User: The target is an Hpt domain-containing protein from an Anaerolineales bacterium: MTEIMQELTGIGDRTPDEPLDFGRLTQTLGNELVEQLPFLLGSLLDEVPVQMSQIGYAIKADAWPEGVRMAHGLKGTSRWFAADALELAALELEEACRVENLHAAERGLLKVKLEAARLREWLERYTAHS

The starting antibody Fv, numbered sequentially along each chain, is: VH: EVQLVESGGGLVQPGGSLRLSCAASGLTLSDYYMRWVRQAPGKGLEWVSLIEGSGYTWYADSVKGRFIISRHNSKNILYLQMNSLRAEDTAVYFCAREGPLDILDVWGQGTAVTVSA VL: DIQLTQSPSFLSASVGDRVTITCRASQGIIIFLAWYQQKPGRAPKLLIYAAIILQSGVPSRFSGSGSGTVFTLTISSLQPEDFATYYCQQFLYDPWTFGQGTKLEIK

Co-folded model of the target and the binder:
């Protein structure tokens, strides 16, 4: 059984210290995609504000199922890049939408914004040293 | 070793009902997002419905209000209850698993549904 | 919804040929594209995911490339078992959508 999905090691951490697990990212994506990492991760990070705006709109319109669906998508894409902190923030946002808790969902959106910024800063450092 | 087997397809009149089953072995259905995908004769693939581990469900607009996805955890069977059937619902229906990275990595063999007067 | 358009819709080729199938997305999907092979009367079989990663057990003559909006599936030397219909599928945004398919037949 060779799973392409990385082992769940480290997913149990709340608010991981590093925004991205580079070892697991390399395992999941392989060397060819890792060589394109600044472009690929940059593209993901450029989409996050759009996804957050869409989730915010859904919450304000009481379209909670749409909020759940969109947060689930953000969680999945974060997992592909081994971005555990962003993935956790997206999971918490998804859960807040599932229980229709506006306050928790607004906190979740703020946490996603924060973790996306941490990941962008990490990417800038990664690109500067490569 | 992981297997999904659909059953319950057949010929049905417009306005009728049919329940499809998808029996799983080698996996626990409630651990995964599970999807129904259909394929009309000579046409491409179209997603139909989704159920996630906690039981939350989604439907394509074309079937919303008519189809109900459900799961029996102890029997490890996924269901698709299809009501108010129309000719355009004629298709082979597949169940499929979202793998850990959100890809459809396990598919059943499909079960054929024909809606005809 | 994200529309996926495959080209060509139909392709006739001989054993040993190199073929390329293109999938174009109506908006950017980064690398969140999968390719499936489907033979008549059978379920789709996953070939490639994340645009370029080969699924376990799939022959190395299959390869994928692309990111953003344009993606390709290449078969470097066709074998008799490769004549099938090929579908691309995006998994970035719900609803997940499929291309219309490319039917590859023996010349």
């Amino acid at each position: 059984m060779t799973e392409i999905m990385q082992e769940l090691t480290g997913i149990g951490d709340r608010t991981p210290d590093e925004p991205l697990d580079f070892g697991r990212l390399t395992q999941t994506l392989g060397n060819e995609l890792v060589e394109q990492l600044p472009f690929l991760l940059g593209s993901l990070l450029d989409e996050v504000p759009v996804q957050m705006s869409q989730i915010g709109y859904a919450i304000k319109a009481d379209a909670w199922p749409e909020g759940v669906r969109m947060a689930h998508g953000l969680k999945g894409t974060s997992r592909w890049f081994a971005a555990d902190a962003l993935e956790l923030a997206a999971l918490e946002l998804e859960e807040a939408c599932r229980v229709e808790n506006l306050h928790a969902a607004e906190r979740g959106l703020l946490k996603v914004k924060l973790e996306a910024a941490r990941l962008r800063e990490w990417l800038e450092r990664y690109t500067a040293h490569s | 070793e992981v297997q999904l087997v659909e059953s319950g397809g057949g010929l049905v009149q417009p306005g009728g009902s049919l329940r499809l089953s998808c029996a799983a072995s080698g996996l626990t259905l409630s651990d995964y997002y599970m999807r129904w995908v259909r394929q009309a004769p000579g046409k491409g693939l179209e997603w139909v419905s989704l159920i996630e581990g906690s039981g939350y469900t989604w439907y394509a607009d074309s079937v919303k209000g008519r189809f109900i996805i459900s799961r029996h955890n102890s029997k490890n069977i996924l269901y698709l209850q299809m009501n108010s059937l129309r000719a355009e619902d004629t298709a082979v229906y597949f169940c499929a698993r979202e793998g850990p990275l959100d890809i459809l990595d396990v598919w059943g063999q499909g079960t054929a549904v024909t809606v005809s007067a | 919804d994200i529309q996926l358009t495959q080209s060509p819709s139909f392709l006739s080729a001989s054993v040993g040929d190199r073929v390329t199938i293109t999938c174009r997305a109506s908006q950017g999907i980064i690398i969140f594209l999968a390719w499936y092979q489907q033979k008549p009367g059978r379920a789709p079989k996953l070939l490639i995911y994340a645009a370029i990663i080969l699924q376990s057990g799939v022959p190395s003559r299959f390869s994928g490339s692309g990111s953003g909006t344009v993606f390709t599936l290449t078969i470097s030397s066709l074998q008799p078992e490769d004549f099938a219909t090929y579908y691309c599928q995006q998994f970035l945004y719900d609803p997940w959508t499929f291309g219309q398919g490319t039917k590859l037949e023996i010349k």

Model: All structures and binding effects discussed here are computed predictions, not measurements.

User: Is H:L101Y, in CDR-H3, predicted to make a stronger or a weaker binder than the starting design?

Model: A stronger one. H:Leu101 rests against target Thr28 and Trp80. Tyrosine keeps the Trp80 packing and backbone hydrogen bond, and lies against target Arg79 instead of Thr28. Its broad ring may suit those flat side chains. This variant becomes the parent sequence.

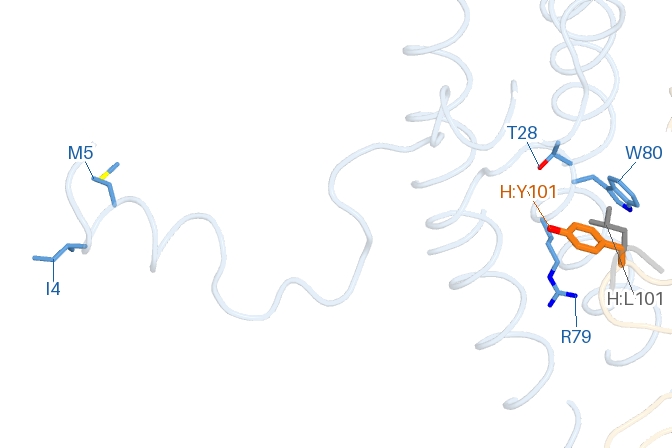
H:L101Y is shown with the old side chain gray, the new one orange, and target residues including Thr28, Arg79 and Trp80 blue. Here and below, any dashes link polar atoms that lie close in one sampled model; a bond that most other predictions lack is treated as absent in the text.

User: Is predicted binding preserved, improved or reduced following H:E98D in CDR-H3?

Model: Greatly reduced. H:Glu98 forms a salt bridge with target Arg69, whereas aspartate makes no lasting contact. The charge is unchanged, so the shorter reach is the likely problem. The parent sequence stays.

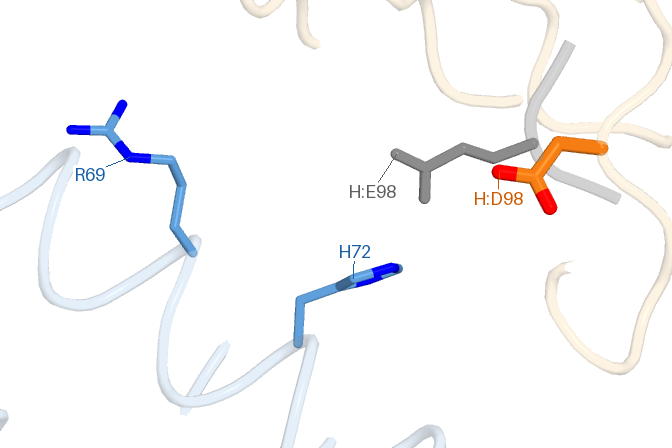
H:E98D is shown with target Arg69 and His72.

User: Should H:Y33K + L:F32Y, in CDR-H1 and CDR-L1, bind less or more avidly than the parent sequence?

Model: Far less avidly, by prediction. H:Tyr33 touches target Arg69 and His72 and hydrogen-bonds to Glu94, while L:Phe32 sits against target Thr77, Trp80 and Phe81. The variant cannot be placed reliably, so no new contacts explain the loss. Neither mutation is kept.

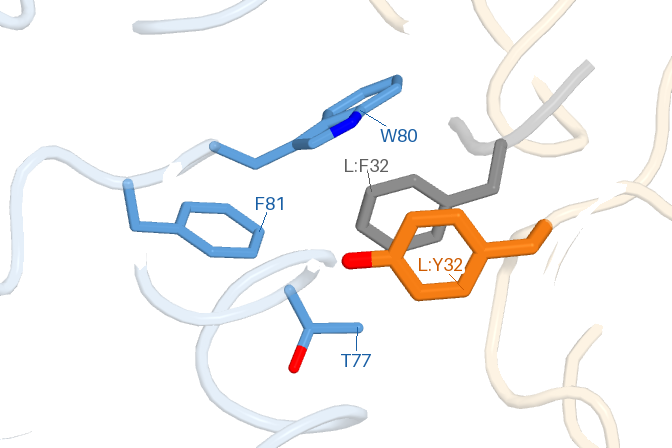
L:F32Y is shown with target Thr77, Trp80 and Phe81.

User: Is H:R35Y + H:W58E, in CDR-H1 and CDR-H2, a predicted gain or loss for binding?

Model: Seemingly a large loss, so both are dropped. H:Tyr35 removes a positive charge near target Arg69 but finds no stable contact. H:Glu58 gains a salt bridge to Arg69 while giving up tryptophan's packing against target Pro65. Better charge matching apparently cannot replace what the original side chains provide.

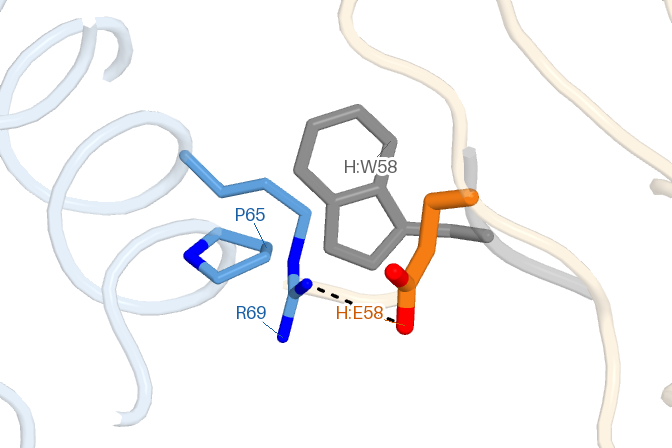
H:W58E is shown with target Pro65 and Arg69.

User: Which better describes H:Y33H + L:I53K, the latter in CDR-L2: a stronger binder or a weaker one?

Model: A much weaker one, as modelled. H:His33 only grazes target His72 and lacks tyrosine's hydrogen bond to Glu94. L:Lys53 trades packing against target Trp80 for a hydrogen bond to the Thr28 backbone. Lost packing at either site could be responsible, and the parent sequence stands.

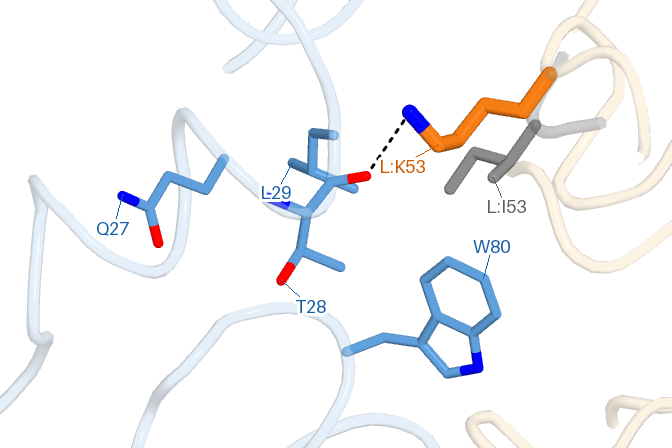
L:I53K is shown with target Thr28, Leu29 and Trp80.

User: Does H:Y101V + L:F32M preserve, improve or reduce binding?

Model: It reduces predicted binding and is set aside. H:Val101 still meets target Trp80 but loses the backbone hydrogen bond and the Arg79 contact. L:Met32 retains target Thr77 and Trp80 but not Phe81. Rings may cover this patch better, though the two effects are not separated.

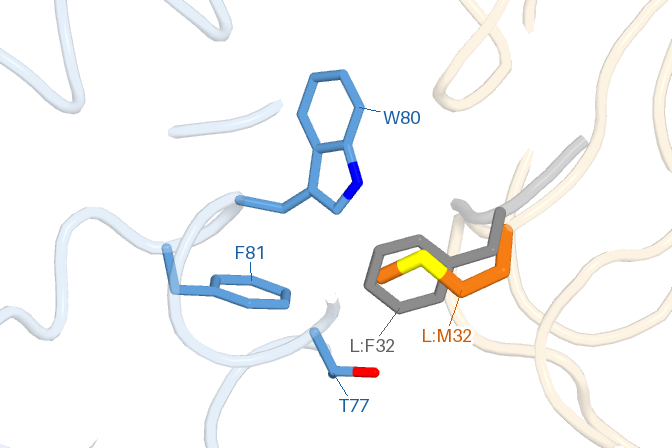
L:F32M is shown with target Thr77, Trp80 and Phe81.

User: With H:Y56E + L:I53N, in CDR-H2 and CDR-L2, is the antibody expected to bind less or more avidly?

Model: Less avidly, so neither is kept. H:Tyr56 touches target Pro65 and Val68 and hydrogen-bonds to Glu100. Glutamate keeps only the Pro65 packing and probably repels Glu100. L:Asn53 leaves target Trp80 to hydrogen-bond with the Thr28 backbone, as lysine does.

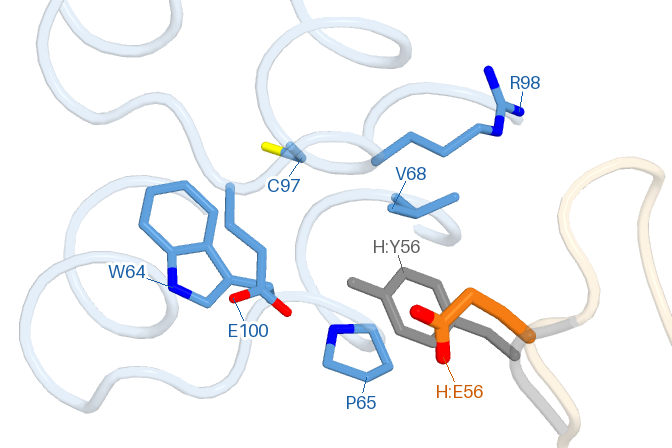
H:Y56E is shown with target Pro65, Val68 and Glu100.

User: Is H:I103L + L:I31S, in CDR-H3 and CDR-L1, a gain or a loss?

Model: A large predicted loss, leaving the parent sequence unchanged. H:Leu103 meets target Trp80 more fully than isoleucine does. However, L:Ile31 lies against target Leu33 and Leu40, and serine scarcely reaches Leu40. Uncovering those hydrophobic side chains is a plausible cost.

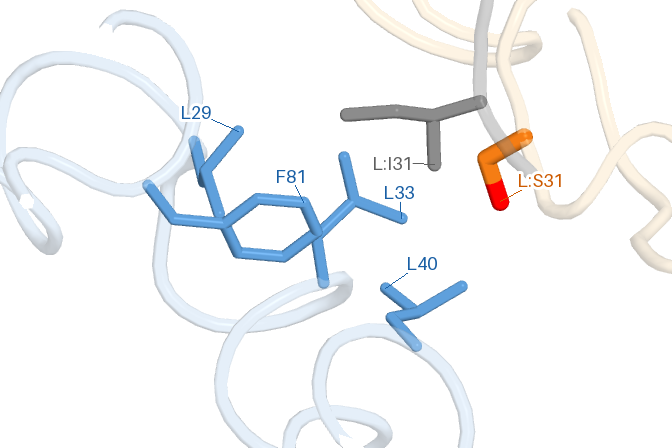
L:I31S is shown with target Leu33, Leu40 and Phe81.

User: Does H:Y33W + H:Y56I make a stronger binder or a weaker one?

Model: A stronger one, by prediction. H:Trp33 gives up the hydrogen bond to target Glu94 but adds Val68 to its Arg69 and His72 contacts. H:Ile56 keeps target Pro65 while losing Val68 and the Glu100 hydrogen bond, and H:Trp58 picks up Val68. Nonpolar packing seems to outweigh the lost bonds. Both mutations enter the parent sequence.

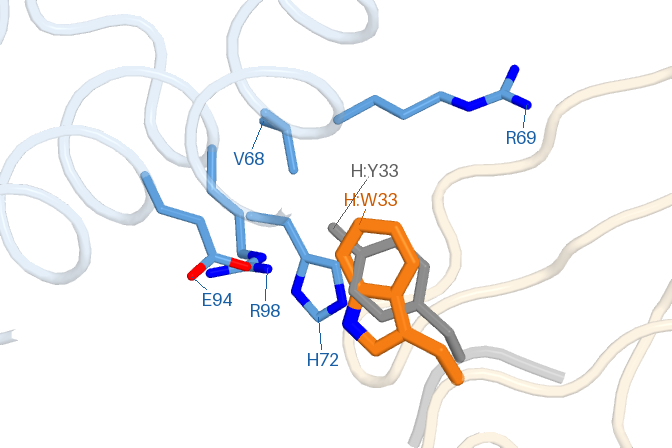
H:Y33W is shown with target Val68, Arg69, His72 and Glu94.

User: Is binding preserved, improved or reduced following H:W33Y + L:I30T, the latter in CDR-L1?

Model: Sharply reduced in the prediction. H:Tyr33 hydrogen-bonds to target Glu94 and Arg98 but loses Val68 and Arg69. L:Ile30 nestles against target Leu40, Ser43 and Leu44, whereas threonine merely brushes the first two. Again, polar contacts appear a poor exchange for packing, and the pair is dropped.

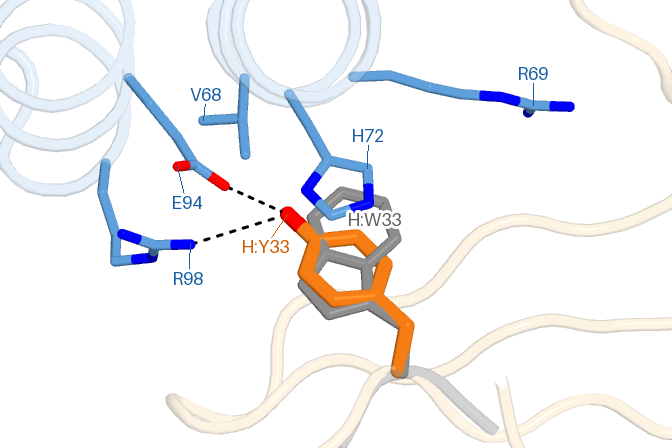
H:W33Y is shown with target Val68, His72, Glu94 and Arg98.

User: Is the H:I103W variant predicted to bind less or more avidly?

Model: Less avidly. Tryptophan presses against target Trp80, which isoleucine hardly reaches, but L:Phe91 loses its own contact with that residue. The bulky ring may displace a useful neighbor, so H:Ile103 stays.

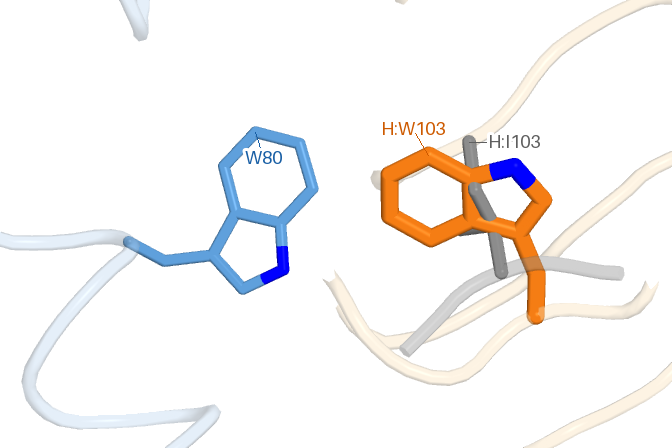
H:I103W is shown with target Trp80.

User: Would you call L:I31M + L:L92F, in CDR-L1 and CDR-L3, a gain or a loss?

Model: A predicted gain. L:Met31 keeps target Leu33 and Leu40 and extends to Trp80 and Phe81, although L:Phe32 loses Phe81. L:Phe92 lies against target Glu47 and Thr77, where leucine only skims Thr77. Together they seem to fill the interface more completely, and both join the parent sequence.

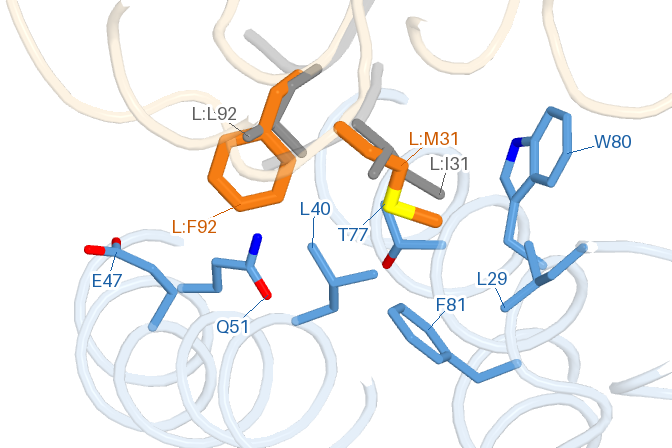
L:I31M + L:L92F is shown with target Leu40, Glu47, Thr77, Trp80 and Phe81.

User: Is H:W33Y + H:Y101R a stronger or a weaker binder than that parent sequence?

Model: A far weaker one, as computed, and it is not kept. H:Tyr33 makes only glancing contacts in place of tryptophan's packing. H:Arg101 retains the backbone hydrogen bond to target Trp80 but no longer lies against Thr28, Arg79 or Trp80. A new salt bridge from H:Asp102 to target Arg79 apparently cannot compensate.

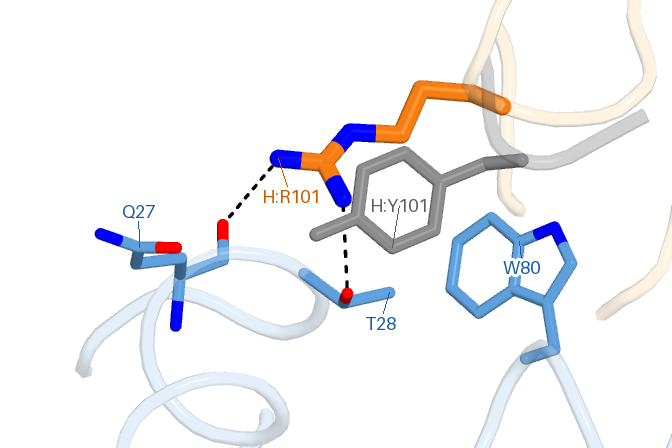
H:Y101R is shown with target Gln27, Thr28 and Trp80, with the old binder laid onto the new pose.

User: Does L:F32D + L:Y93V, in CDR-L1 and CDR-L3, preserve, improve or reduce binding?

Model: It greatly reduces predicted binding and is discarded. In the parent sequence, L:Phe32 touches target Thr77 and Trp80, and L:Tyr93 hydrogen-bonds to target Glu47. Burying a charge beside Trp80 could be costly, but this step yields no dependable structure to support that explanation.

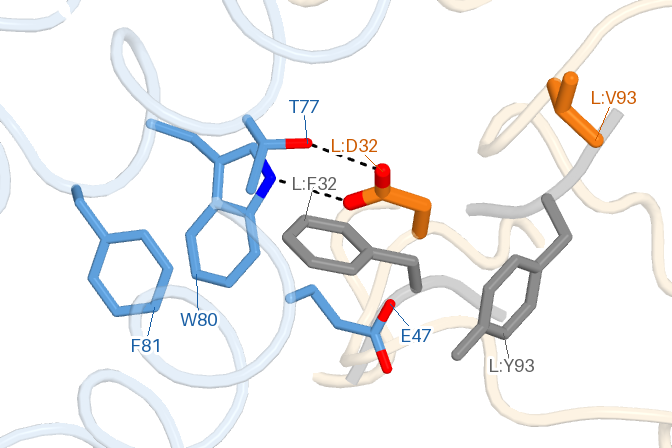
L:F32D + L:Y93V is shown with target Glu47, Thr77, Trp80 and Phe81.

User: Should L:P95V, in CDR-L3, bind less or more avidly?

Model: Less avidly, by prediction, so proline stays. Both residues only graze target Arg69, which explains little. L:Tyr93 loses its hydrogen bond to target Glu47, suggesting that proline helps hold the loop in shape.

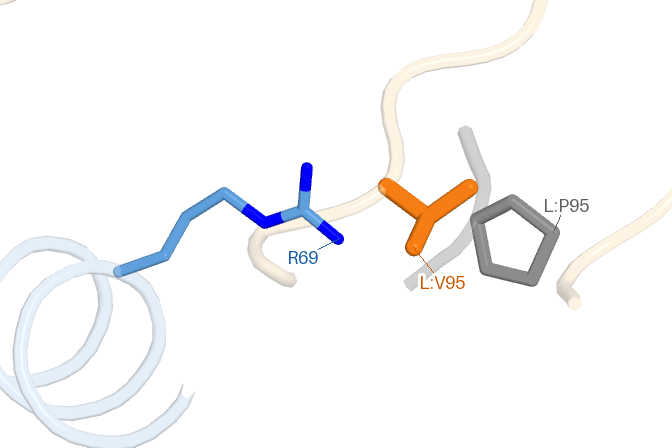
L:P95V is shown with target Arg69.

User: Is H:E52D, in CDR-H2, a predicted gain or loss?

Model: Seemingly neither; it is about even. Both acids form a salt bridge with target Arg98, so this site appears to tolerate a shorter side chain. The parent sequence keeps H:Glu52.

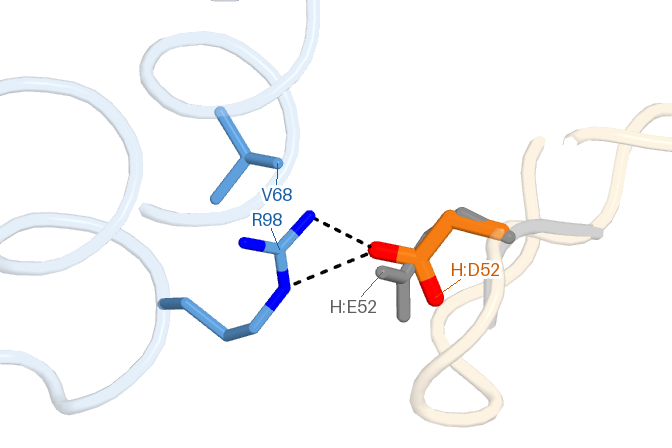
H:E52D is shown with target Val68 and Arg98.

User: Which design comes out best overall?

Model: The one carrying H:Y33W + H:Y56I + H:L101Y + L:I31M + L:L92F. It is predicted to bind far better than the start, with a confidently modelled interface.

Its sequence is: VH: EVQLVESGGGLVQPGGSLRLSCAASGLTLSDYWMRWVRQAPGKGLEWVSLIEGSGITWYADSVKGRFIISRHNSKNILYLQMNSLRAEDTAVYFCAREGPYDILDVWGQGTAVTVSA VL: DIQLTQSPSFLSASVGDRVTITCRASQGIIMFLAWYQQKPGRAPKLLIYAAIILQSGVPSRFSGSGSGTVFTLTISSLQPEDFATYYCQQFFYDPWTFGQGTKLEIK

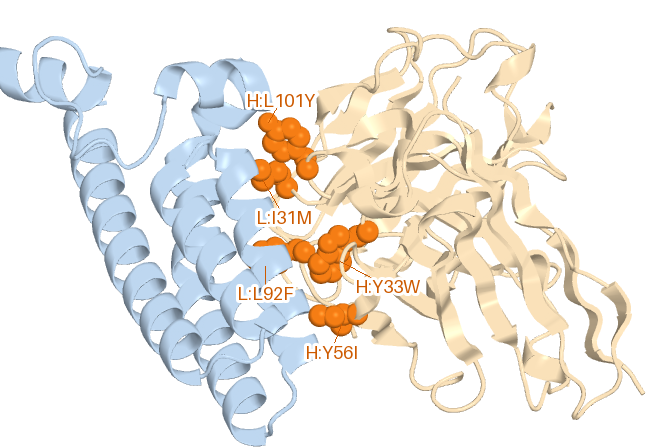
The whole final complex is shown with the target pale blue, the binder pale orange, and side chains that differ from the start as orange spheres.

User: What does this target want from a binder?

Model: The predictions favor broad aromatic and nonpolar packing in two regions. Around target Trp80, they favor rings at H:Tyr101 and L:Phe32, supported by L:Ile53 and L:Phe91. Nearby, L:Ile30 and L:Met31 cover the target's leucines, and L:Phe92 covers Thr77. Along target Pro65, Val68, Arg69 and His72, they favor H:Trp33, H:Ile56 and H:Trp58. Of the retained mutations, only H:L101Y is assessed alone; the others share credit in pairs.

Among polar positions, they favor glutamate's length at H:Glu98 and accept either acid at H:Glu52. They disfavor extra bulk at H:Ile103 and valine in place of L:Pro95. They also generally disfavor steps that exchange packing residues for small, polar or charged ones, even when a new hydrogen bond or salt bridge appears.